The starting design is a nanobody of 124 residues, modelled against the β-strands of a Cyanovirin-N domain-containing protein from Aspergillaceae. All structures and binding effects here are computed, and none is measured.

Starting design: EVQLVESGGGLVKPGGSLRLSCAASGFTLPIDFMAWFRQAPGKEREFVSAIYGETIRLYADSVKGRFTISRDNAKNSLYLQMNSLRAEDTAVYYCAADTIDDSSDYRVDDMVYWGQGTLVTVSS

Target: MNATNGLYIEQHPCDTYLVGFCQRREGGWNKSKLRLDSCLGDNGGRFEWGGTEFTEQASNIKFNPEEGAGRNPILRADLRDSAGNYLRNRDVNLAERINNYDGDLQFHW

Predicted starting complex, target first:
């Protein structure tokens, strides 16, 4: 995520938010908060971009803001499949479809 | 009454160091955000650095790697260690604070409480 610092998640019973401090194009910083359930779903135990409401199908939600050599923001959770079983340690790189747009975290295809 | 009082400004040669301090008093709510801004003569006030909570630190690109922000919550104090100072760092430095506990979006530049400033001059 370009010009973004201090990424973390806020968890609520049915909502997971990505929070970050995003630099604006002209300078300065915003604290920006994006509801991940607005752009992420659970498709058979896998995170799905463009789906919704993954949090209700998830347990053990974890987040690493800088994982691996690429320092990628990785969201992890156990996700319920179509049979109701939890598949463990499913992950998604939030930088695939989320970026800083002039100080705001936004989902983009 | 809420007060932010800066200290530690002065005259320093290029390549030198200074440490600024800001003492906060009169707050009845936890201080979520503390920040340093600066204003050079004839320029708009600009963001320098901020600390959110105890661990999230933000830096303007122009100072990253040279300045270090820290805070002491027990003393309600904010610090800015300025190393490798350059002439373009000459400015009045302001301490700013906000007690926002709402996690809604907001601009870091729109701080509610401001100090009176301390002058830093970097000159040969």
């Amino acid at each position: 995520m370009n010009a973004t610092n201090g990424l973390y998640i806020e968890q609520h019973p049915c909502d997971t938010y990505l929070v970050g401090f995003c630099q604006r194009r002209e300078g300065g910083w915003n604290k920006s908060k994006l509801r991940l359930d607005s752009c992420l779903g659970d498709n058979g135990g896998r995170f799905e971009w463009g789906g919704t409401e993954f949090t209700e199908q998830a347990s053990n939600i974890k987040f690493n803001p800088e994982e691996g050599a690429g320092r990628n923001p990785i969201l992890r959770a156990d996700l319920r499949d179509s049979a109701g079983n939890y598949l463990r340690n499913r992950d998604v790189n939030l930088a695939e479809r989320i970026n800083n747009y002039d100080g705001d975290l936004q989902f983009h295809w | 009454e809420v007060q932010l009082v800066e200290s530690g400004g002065g005259l320093v040669k290029p390549g030198g160091s200074l440490r600024l301090s800001c003492a906060a008093s009169g707050f009845t709510l936890p201080i979520d955000f503390m920040a340093w801004f600066r204003q050079a003569p004839g320029k708009e006030r600009e963001f320098v650095s901020a600390i959110y909570g105890e661990t999230i630190r933000l830096y303007a690109d122009s100072v990253k790697g040279r300045f270090t922000i820290s805070r002491d919550n027990a003393k309600n104090s904010l610090y800015l260690q300025m190393n490798s100072l350059r002439a373009e760092d000459t400015a009045v430095y302001y301490c700013a604070a906000d007690t926002i506990d709402d996690s809604s979006d907001y601009r870091v530049d729109d701080m509610v409480y401001w100090g009176q400033g301390t002058l830093v001059t970097v000159s040969s």

The binder's CDR3 runs alongside a target strand, with Y106 and V108 hydrogen bonding backbone to backbone with target K31 and W29, respectively. Binder D109 forms a salt bridge with target R24. Binder F33, Y52, I56 and L58 gather around target F21, while binder F47, L58 and V108 lie against target W29. Every swap is in the binder, and each variant is built on and compared with the working design, the best one so far.

S103D leaves predicted binding essentially unchanged. The serine in CDR3 only grazes target K31 and K33, whereas the aspartate rests against K33 and forms a salt bridge with it. It also comes near target E10, so repulsion may cancel the attraction. The starting design remains the working design.

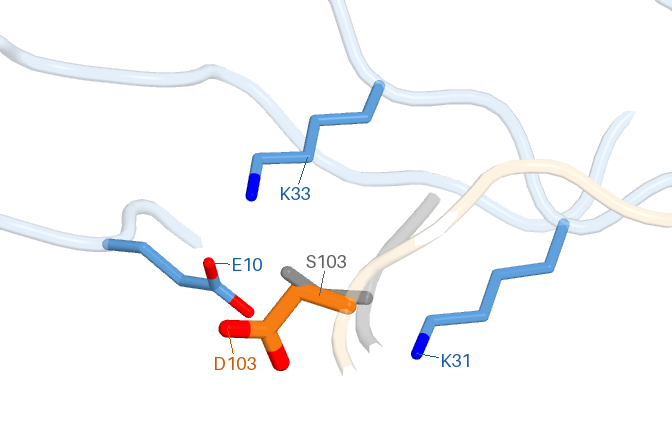
S103D is shown with the old side chain in gray, the new one in orange, and target E10, K31 and K33 in blue. Each close-up shows one of several predicted models, with close polar atoms joined by dashes; the discussion ignores those that don't recur across predictions.

S104Y is predicted to bind more weakly. The serine makes only glancing contact with target K31, and with tyrosine the binder cannot be placed reliably. A bulky ring may be hard to accommodate in this part of CDR3, and the swap is dropped.

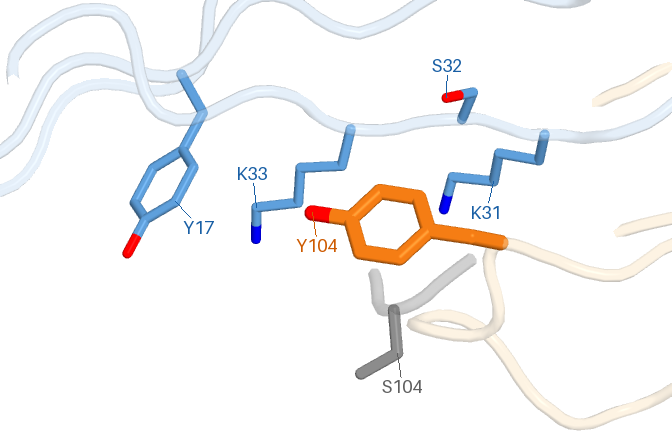
S104Y is laid onto the working design's pose beside target Y17, K31, S32 and K33.

With Y52D, the modelled interface deteriorates. The CDR2 tyrosine both lies against target F21 and hydrogen bonds to target K31. The variant has no dependable pose, but aspartate probably lacks the reach and nonpolar surface for this double role, even though its charge complements lysine. Y52 stays.

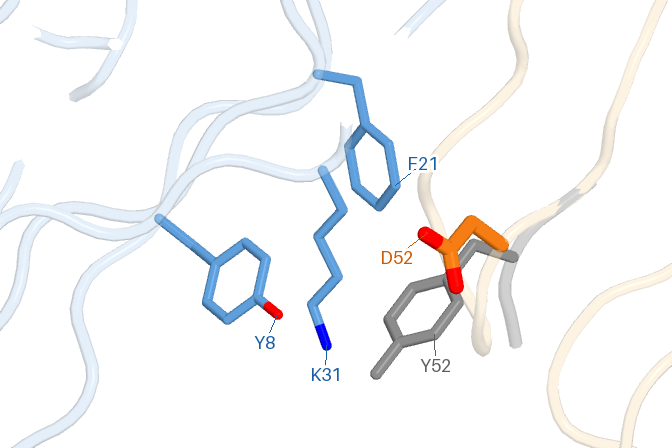
Y52D is overlaid on the earlier pose with target Y8, F21 and K31.

F33W+I56S+D109T is computed to be unfavorable and is set aside. It enlarges a CDR1 ring touching target F21, shrinks an isoleucine that covers target G6, Y8 and F21, and removes the charge paired with target R24. Any of these could be costly, and the variant's placement is too uncertain to tell which.

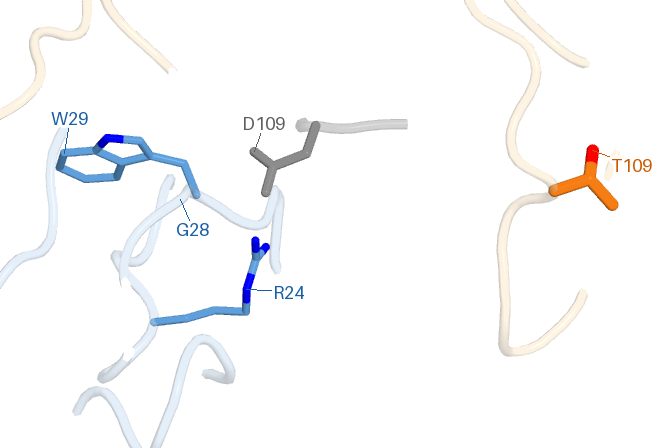
D109T is superposed on the earlier pose near target R24, G28 and W29.

R57I+D105P+M111V reduces predicted binding. In the working design, R57 has a backbone hydrogen bond to target N5, and M111 has no lasting target contact. Binder D105 touches target S32 and hydrogen bonds to the backbone of target K33, but sits near the like charge of target D104. No reliable pose emerges to separate the three effects, and the combination is discarded.

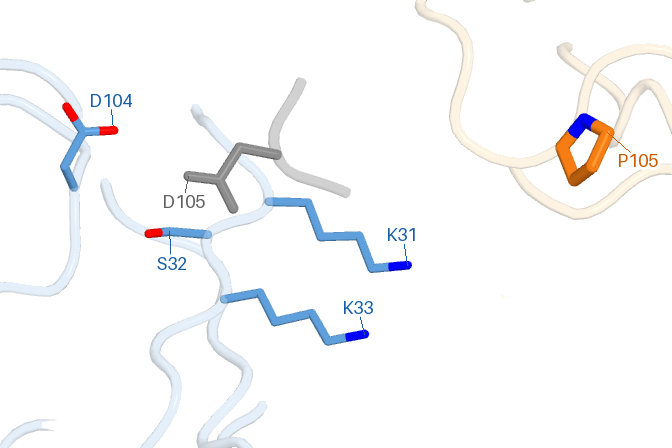
D105P is laid onto the earlier pose with target K31, S32, K33 and D104.

The modelled interaction gets weaker with D102L+D105L+R107W. Binder D102 skims target K31, D105 bonds to the backbone of target K33, and R107 leans on target R24 despite their shared positive charge. The new contacts are unresolved. Making three charged residues hydrophobic may suit this polar stretch poorly, and the working design stands.

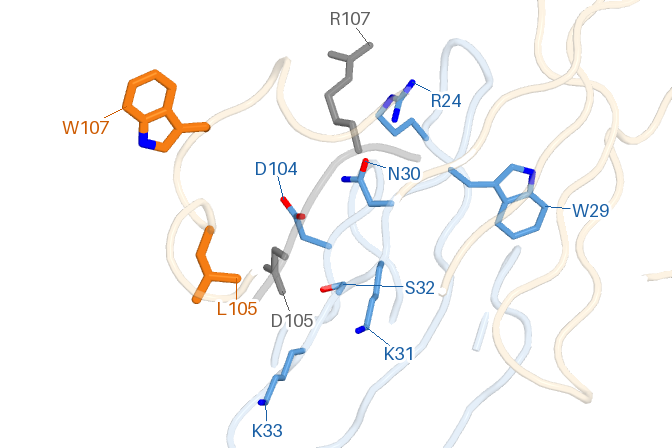
R107W and D105L are overlaid on the earlier pose among target R24, W29, N30, S32 and K33.

I56L+R57Q+Y106F is predicted to bind more weakly and is not kept. The swaps look mild: they move a branch in the side chain covering target G6, Y8 and F21, remove a charge beside target N5, and take the hydroxyl off the ring against target K31. Yet the resulting pose is uncertain, which suggests that fine details matter in at least one of these places.

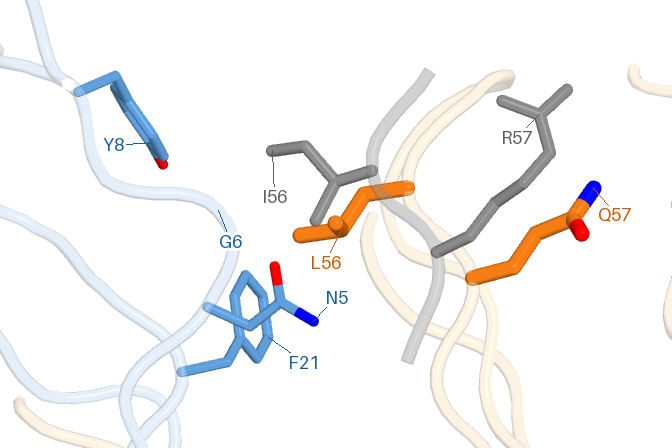
I56L and R57Q appear with target N5, G6, Y8 and F21.

R57F makes no appreciable difference to predicted binding. Phenylalanine keeps the backbone hydrogen bond that arginine makes to target N5. A contact through the main chain plausibly explains why such different side chains are tolerated. The working design retains R57.

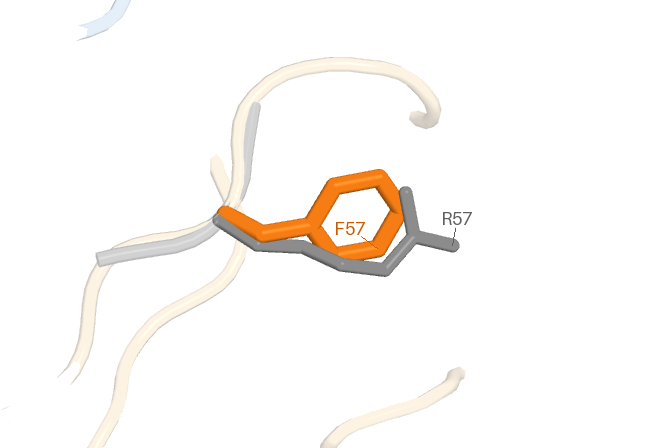
R57F is shown with no target residue close enough to be drawn.

For R57H+L58E+S103Y, the modelled interface deteriorates, and the variant is dropped. Binder L58 normally nestles among target N5, F21 and W29, where a carboxylate would be expensive to shield from water. That makes L58E a reasonable suspect. Without a trustworthy pose, however, the histidine beside target N5 and the tyrosine near target K31 and K33 cannot be cleared.

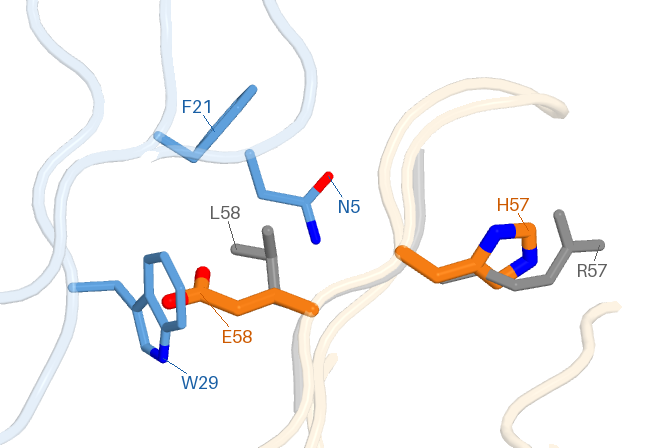
L58E and R57H are superposed on the earlier pose with target N5, F21 and W29.

S103D+S104E+D105P is predicted to bind more tightly. Binder D103 now rests on target E10 despite their like charges, and E104 brushes target K31 much as serine does. P105 gives up the hydrogen bond to target K33 but also removes a negative charge near target D104. Elsewhere, binder Y59 and D102 gain backbone hydrogen bonds to target W29 and K31, respectively, binder D61 bonds to target Q23, and binder I56 leaves target Y8.

Less repulsion at position 105 and a stiffer loop may help the binder settle. Since S103D alone is neutral and D105P also appears in an unfavorable variant, the credit belongs to the combination. It becomes the working design.

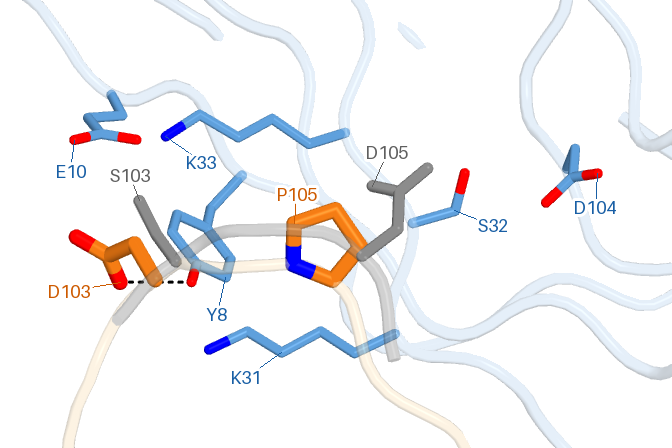
S103D and D105P are shown with target Y8, E10, K31, S32, K33 and D104.

Y52M+L58Y+P105D sharply reduces predicted binding. Methionine cannot reproduce the tyrosine hydrogen bond to target K31, position 58 grows bulkier beside target F21 and W29, and the acid returns to position 105. Each is a plausible cost, but no dependable pose distinguishes them. None is carried forward.

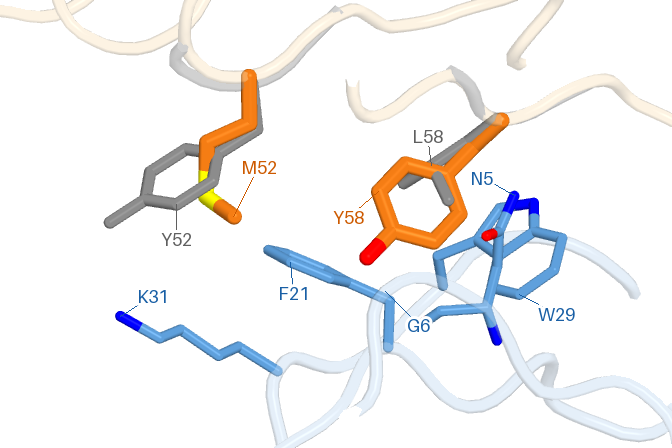
L58Y and Y52M are laid onto the earlier pose with target N5, G6, F21, W29 and K31.

L58W is computed to be strongly unfavorable. Leucine fits against target N5, F21 and W29, while the tryptophan variant finds no convincing placement. With this swap isolated, the likely lesson is that the site has limited room, even for another hydrophobic side chain. L58 stays.

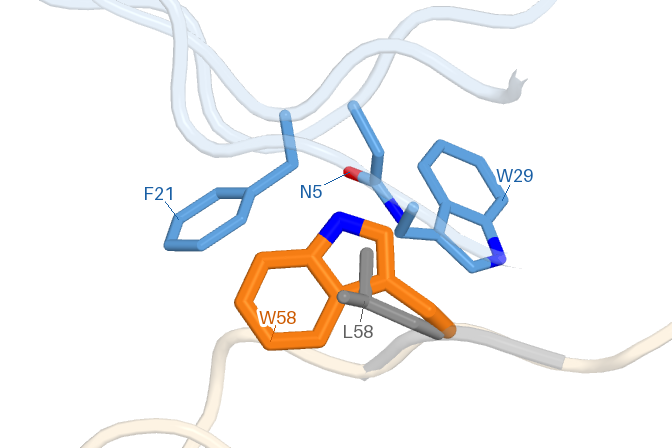
L58W is overlaid on the earlier pose beside target N5, F21 and W29.

With Y106V, the modelled interaction gets much weaker. The tyrosine pairs its backbone with target K31 and also lies against that residue. Valine could in principle make the same backbone bond, yet the pose becomes unreliable. The larger side chain probably helps hold the strand pairing in place, and it is retained.

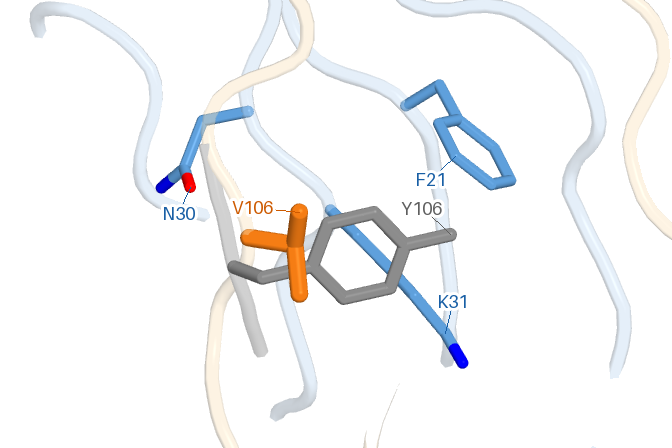
Y106V appears with target F21, N30 and K31.

Y59V+E104K+P105W is predicted to bind far more weakly and is discarded. Binder Y59 supplies a backbone hydrogen bond to target W29, while E104 and P105 sit lightly by target K31, with P105 also near target K33. A positive charge facing lysines and the loss of proline's constraint could both hurt, although the variant's own contacts cannot be established.

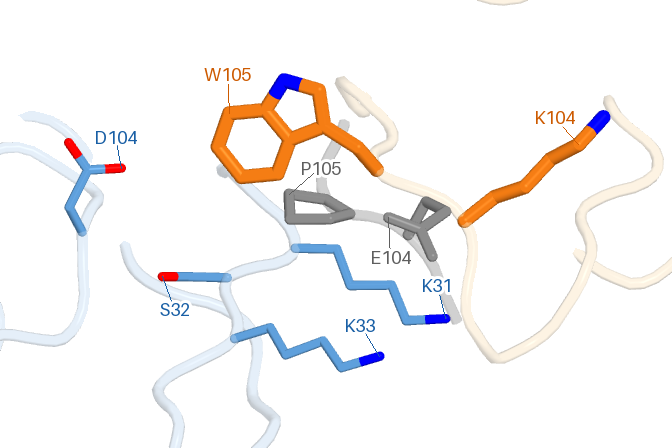
P105W and E104K are superposed on the earlier pose with target K31, S32, K33 and D104.

With D32T+G53R+M111A, the modelled interface improves greatly. None of these positions, one in each CDR, holds a steady target contact before or after. The differences appear elsewhere: binder D103 settles against target Y8, E104 forms a salt bridge with target K33, and P105 presses on that same lysine. Binder F33 loses contact with target F21, and Y59 loses its bond to target W29.

The effect seems indirect, perhaps through loop shape, and cannot be assigned to one swap. All three enter the working design.

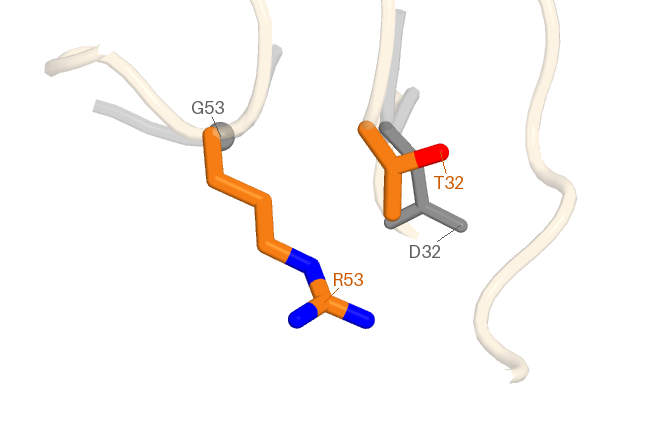
G53R and D32T are shown with no target residue near enough to be drawn.

Predicted binding is greatly reduced by Y106A+V108I+D109P. These swaps strip the ring from beside target K31, enlarge the valine that now sits on target F21 and W29, and remove the acid paired with target R24. Proline may also distort the neighboring strand pairing. The binder cannot be placed with confidence, and the variant is dropped.

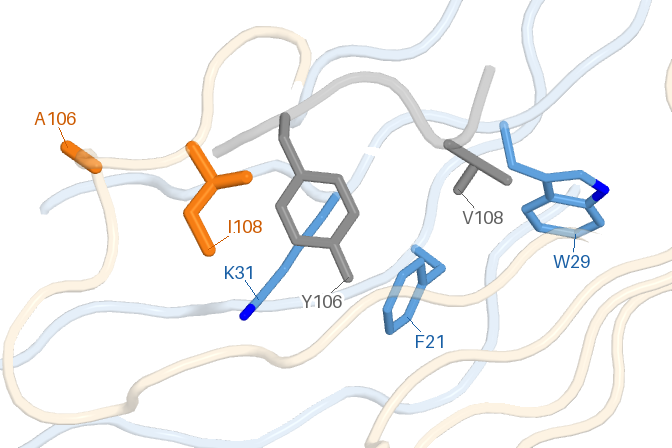
Y106A and V108I are laid onto the earlier pose with target F21, W29 and K31.

L58I+Y106M+R107L is computed to be highly unfavorable. Binder L107 removes the like-charge pairing with target R24 and spreads across target R24, G28, W29 and N30. However, I58 no longer touches target W29, and M106 keeps the backbone bond to target K31 without the packing.

The pose also shifts. New contacts form, including binder Y52 on target K31 and I56 on target Y8, but I56 leaves target F21, and binder R57 and D103 lose their hydrogen bonds to target N5 and Y8. The added contacts apparently do not make up for the original fit, so the working design stands.

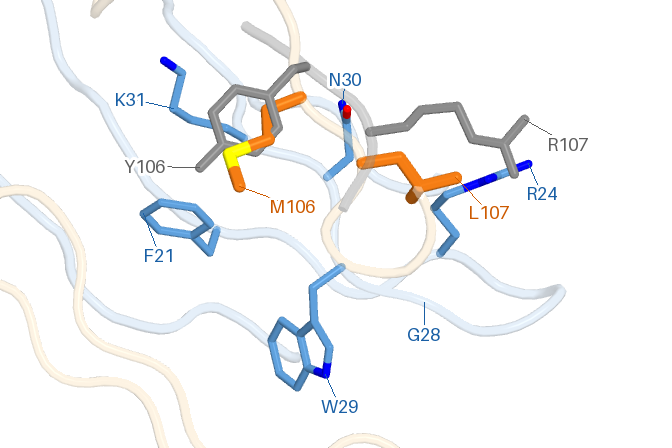
R107L and Y106M appear among target F21, R24, G28, W29, N30 and K31.

F33L makes the modelled interaction stronger. By this stage the CDR1 phenylalanine has no persistent target contact, and leucine has none either, but binder Y59 regains its backbone hydrogen bond to target W29. Direct contacts do not explain the gain, though a smaller side chain may let its neighbors settle. The swap joins the working design.

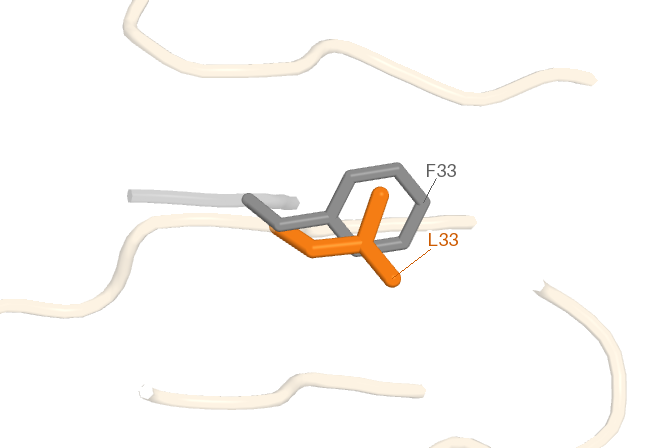
F33L is shown without target residues, as none lies close enough.

Y52F+E104A+V108Y is predicted to bind much more weakly and is not kept. It deletes the hydroxyl that bonds to target K31 and the salt bridge to target K33, although it also removes a like charge near target E10. In addition, a large ring replaces the valine against target F21 and W29. Lost polar contacts and crowding are both plausible causes, with no reliable pose to decide between them.

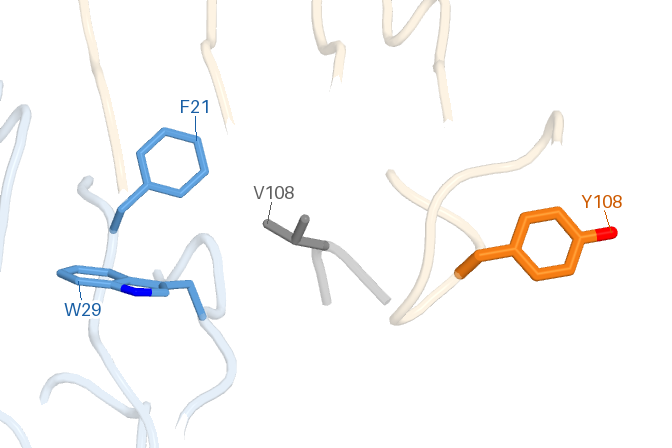
V108Y is overlaid on the earlier pose beside target F21 and W29.

The best design overall carries D32T+F33L+G53R+S103D+S104E+D105P+M111A. It is predicted to bind far more tightly than the starting design, and its interface is modelled with confidence.

Final design: EVQLVESGGGLVKPGGSLRLSCAASGFTLPITLMAWFRQAPGKEREFVSAIYRETIRLYADSVKGRFTISRDNAKNSLYLQMNSLRAEDTAVYYCAADTIDDDEPYRVDDAVYWGQGTLVTVSS

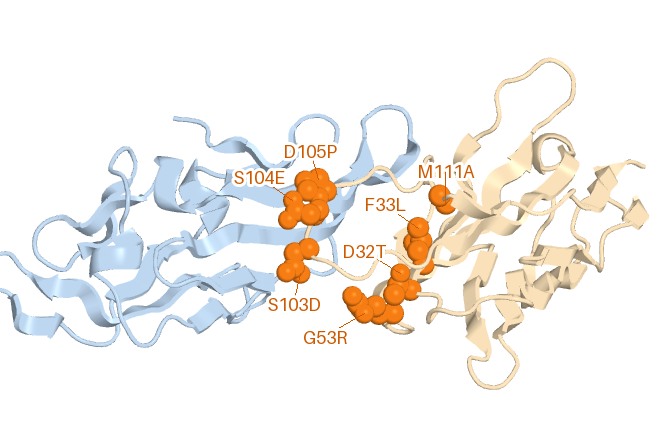
The whole final complex has the target in pale blue and the binder in pale orange, with side chains that differ from the start as orange spheres.

Against this target, the predictions favor a binder that pairs its CDR3 backbone with target W29 and K31 and fits closely around target F21 and W29. The single swaps support tyrosine at binder position 106 to lie along target K31, leucine at 58 to fit against the two target rings, and tyrosine at 52 to combine packing with a hydrogen bond. Binder F47, I56, a compact V108 and an acidic D109 facing target R24 complete the core, although their individual contributions are not isolated. Position 57 acts through its backbone and accepts arginine or phenylalanine.

Around that core, the predictions favor binder D103, E104 and P105 together, an acidic and constrained segment that meets target Y8 and K33. They also favor changes away from direct contact, namely T32, R53 and A111 as a set, followed by L33. They argue against large rings at binder position 58, tyrosine at 104, and short replacements for the tyrosines at 52 and 106. A new salt bridge or hydrophobic contact is not enough to improve predicted binding when it comes with nearby repulsion or the loss of existing packing.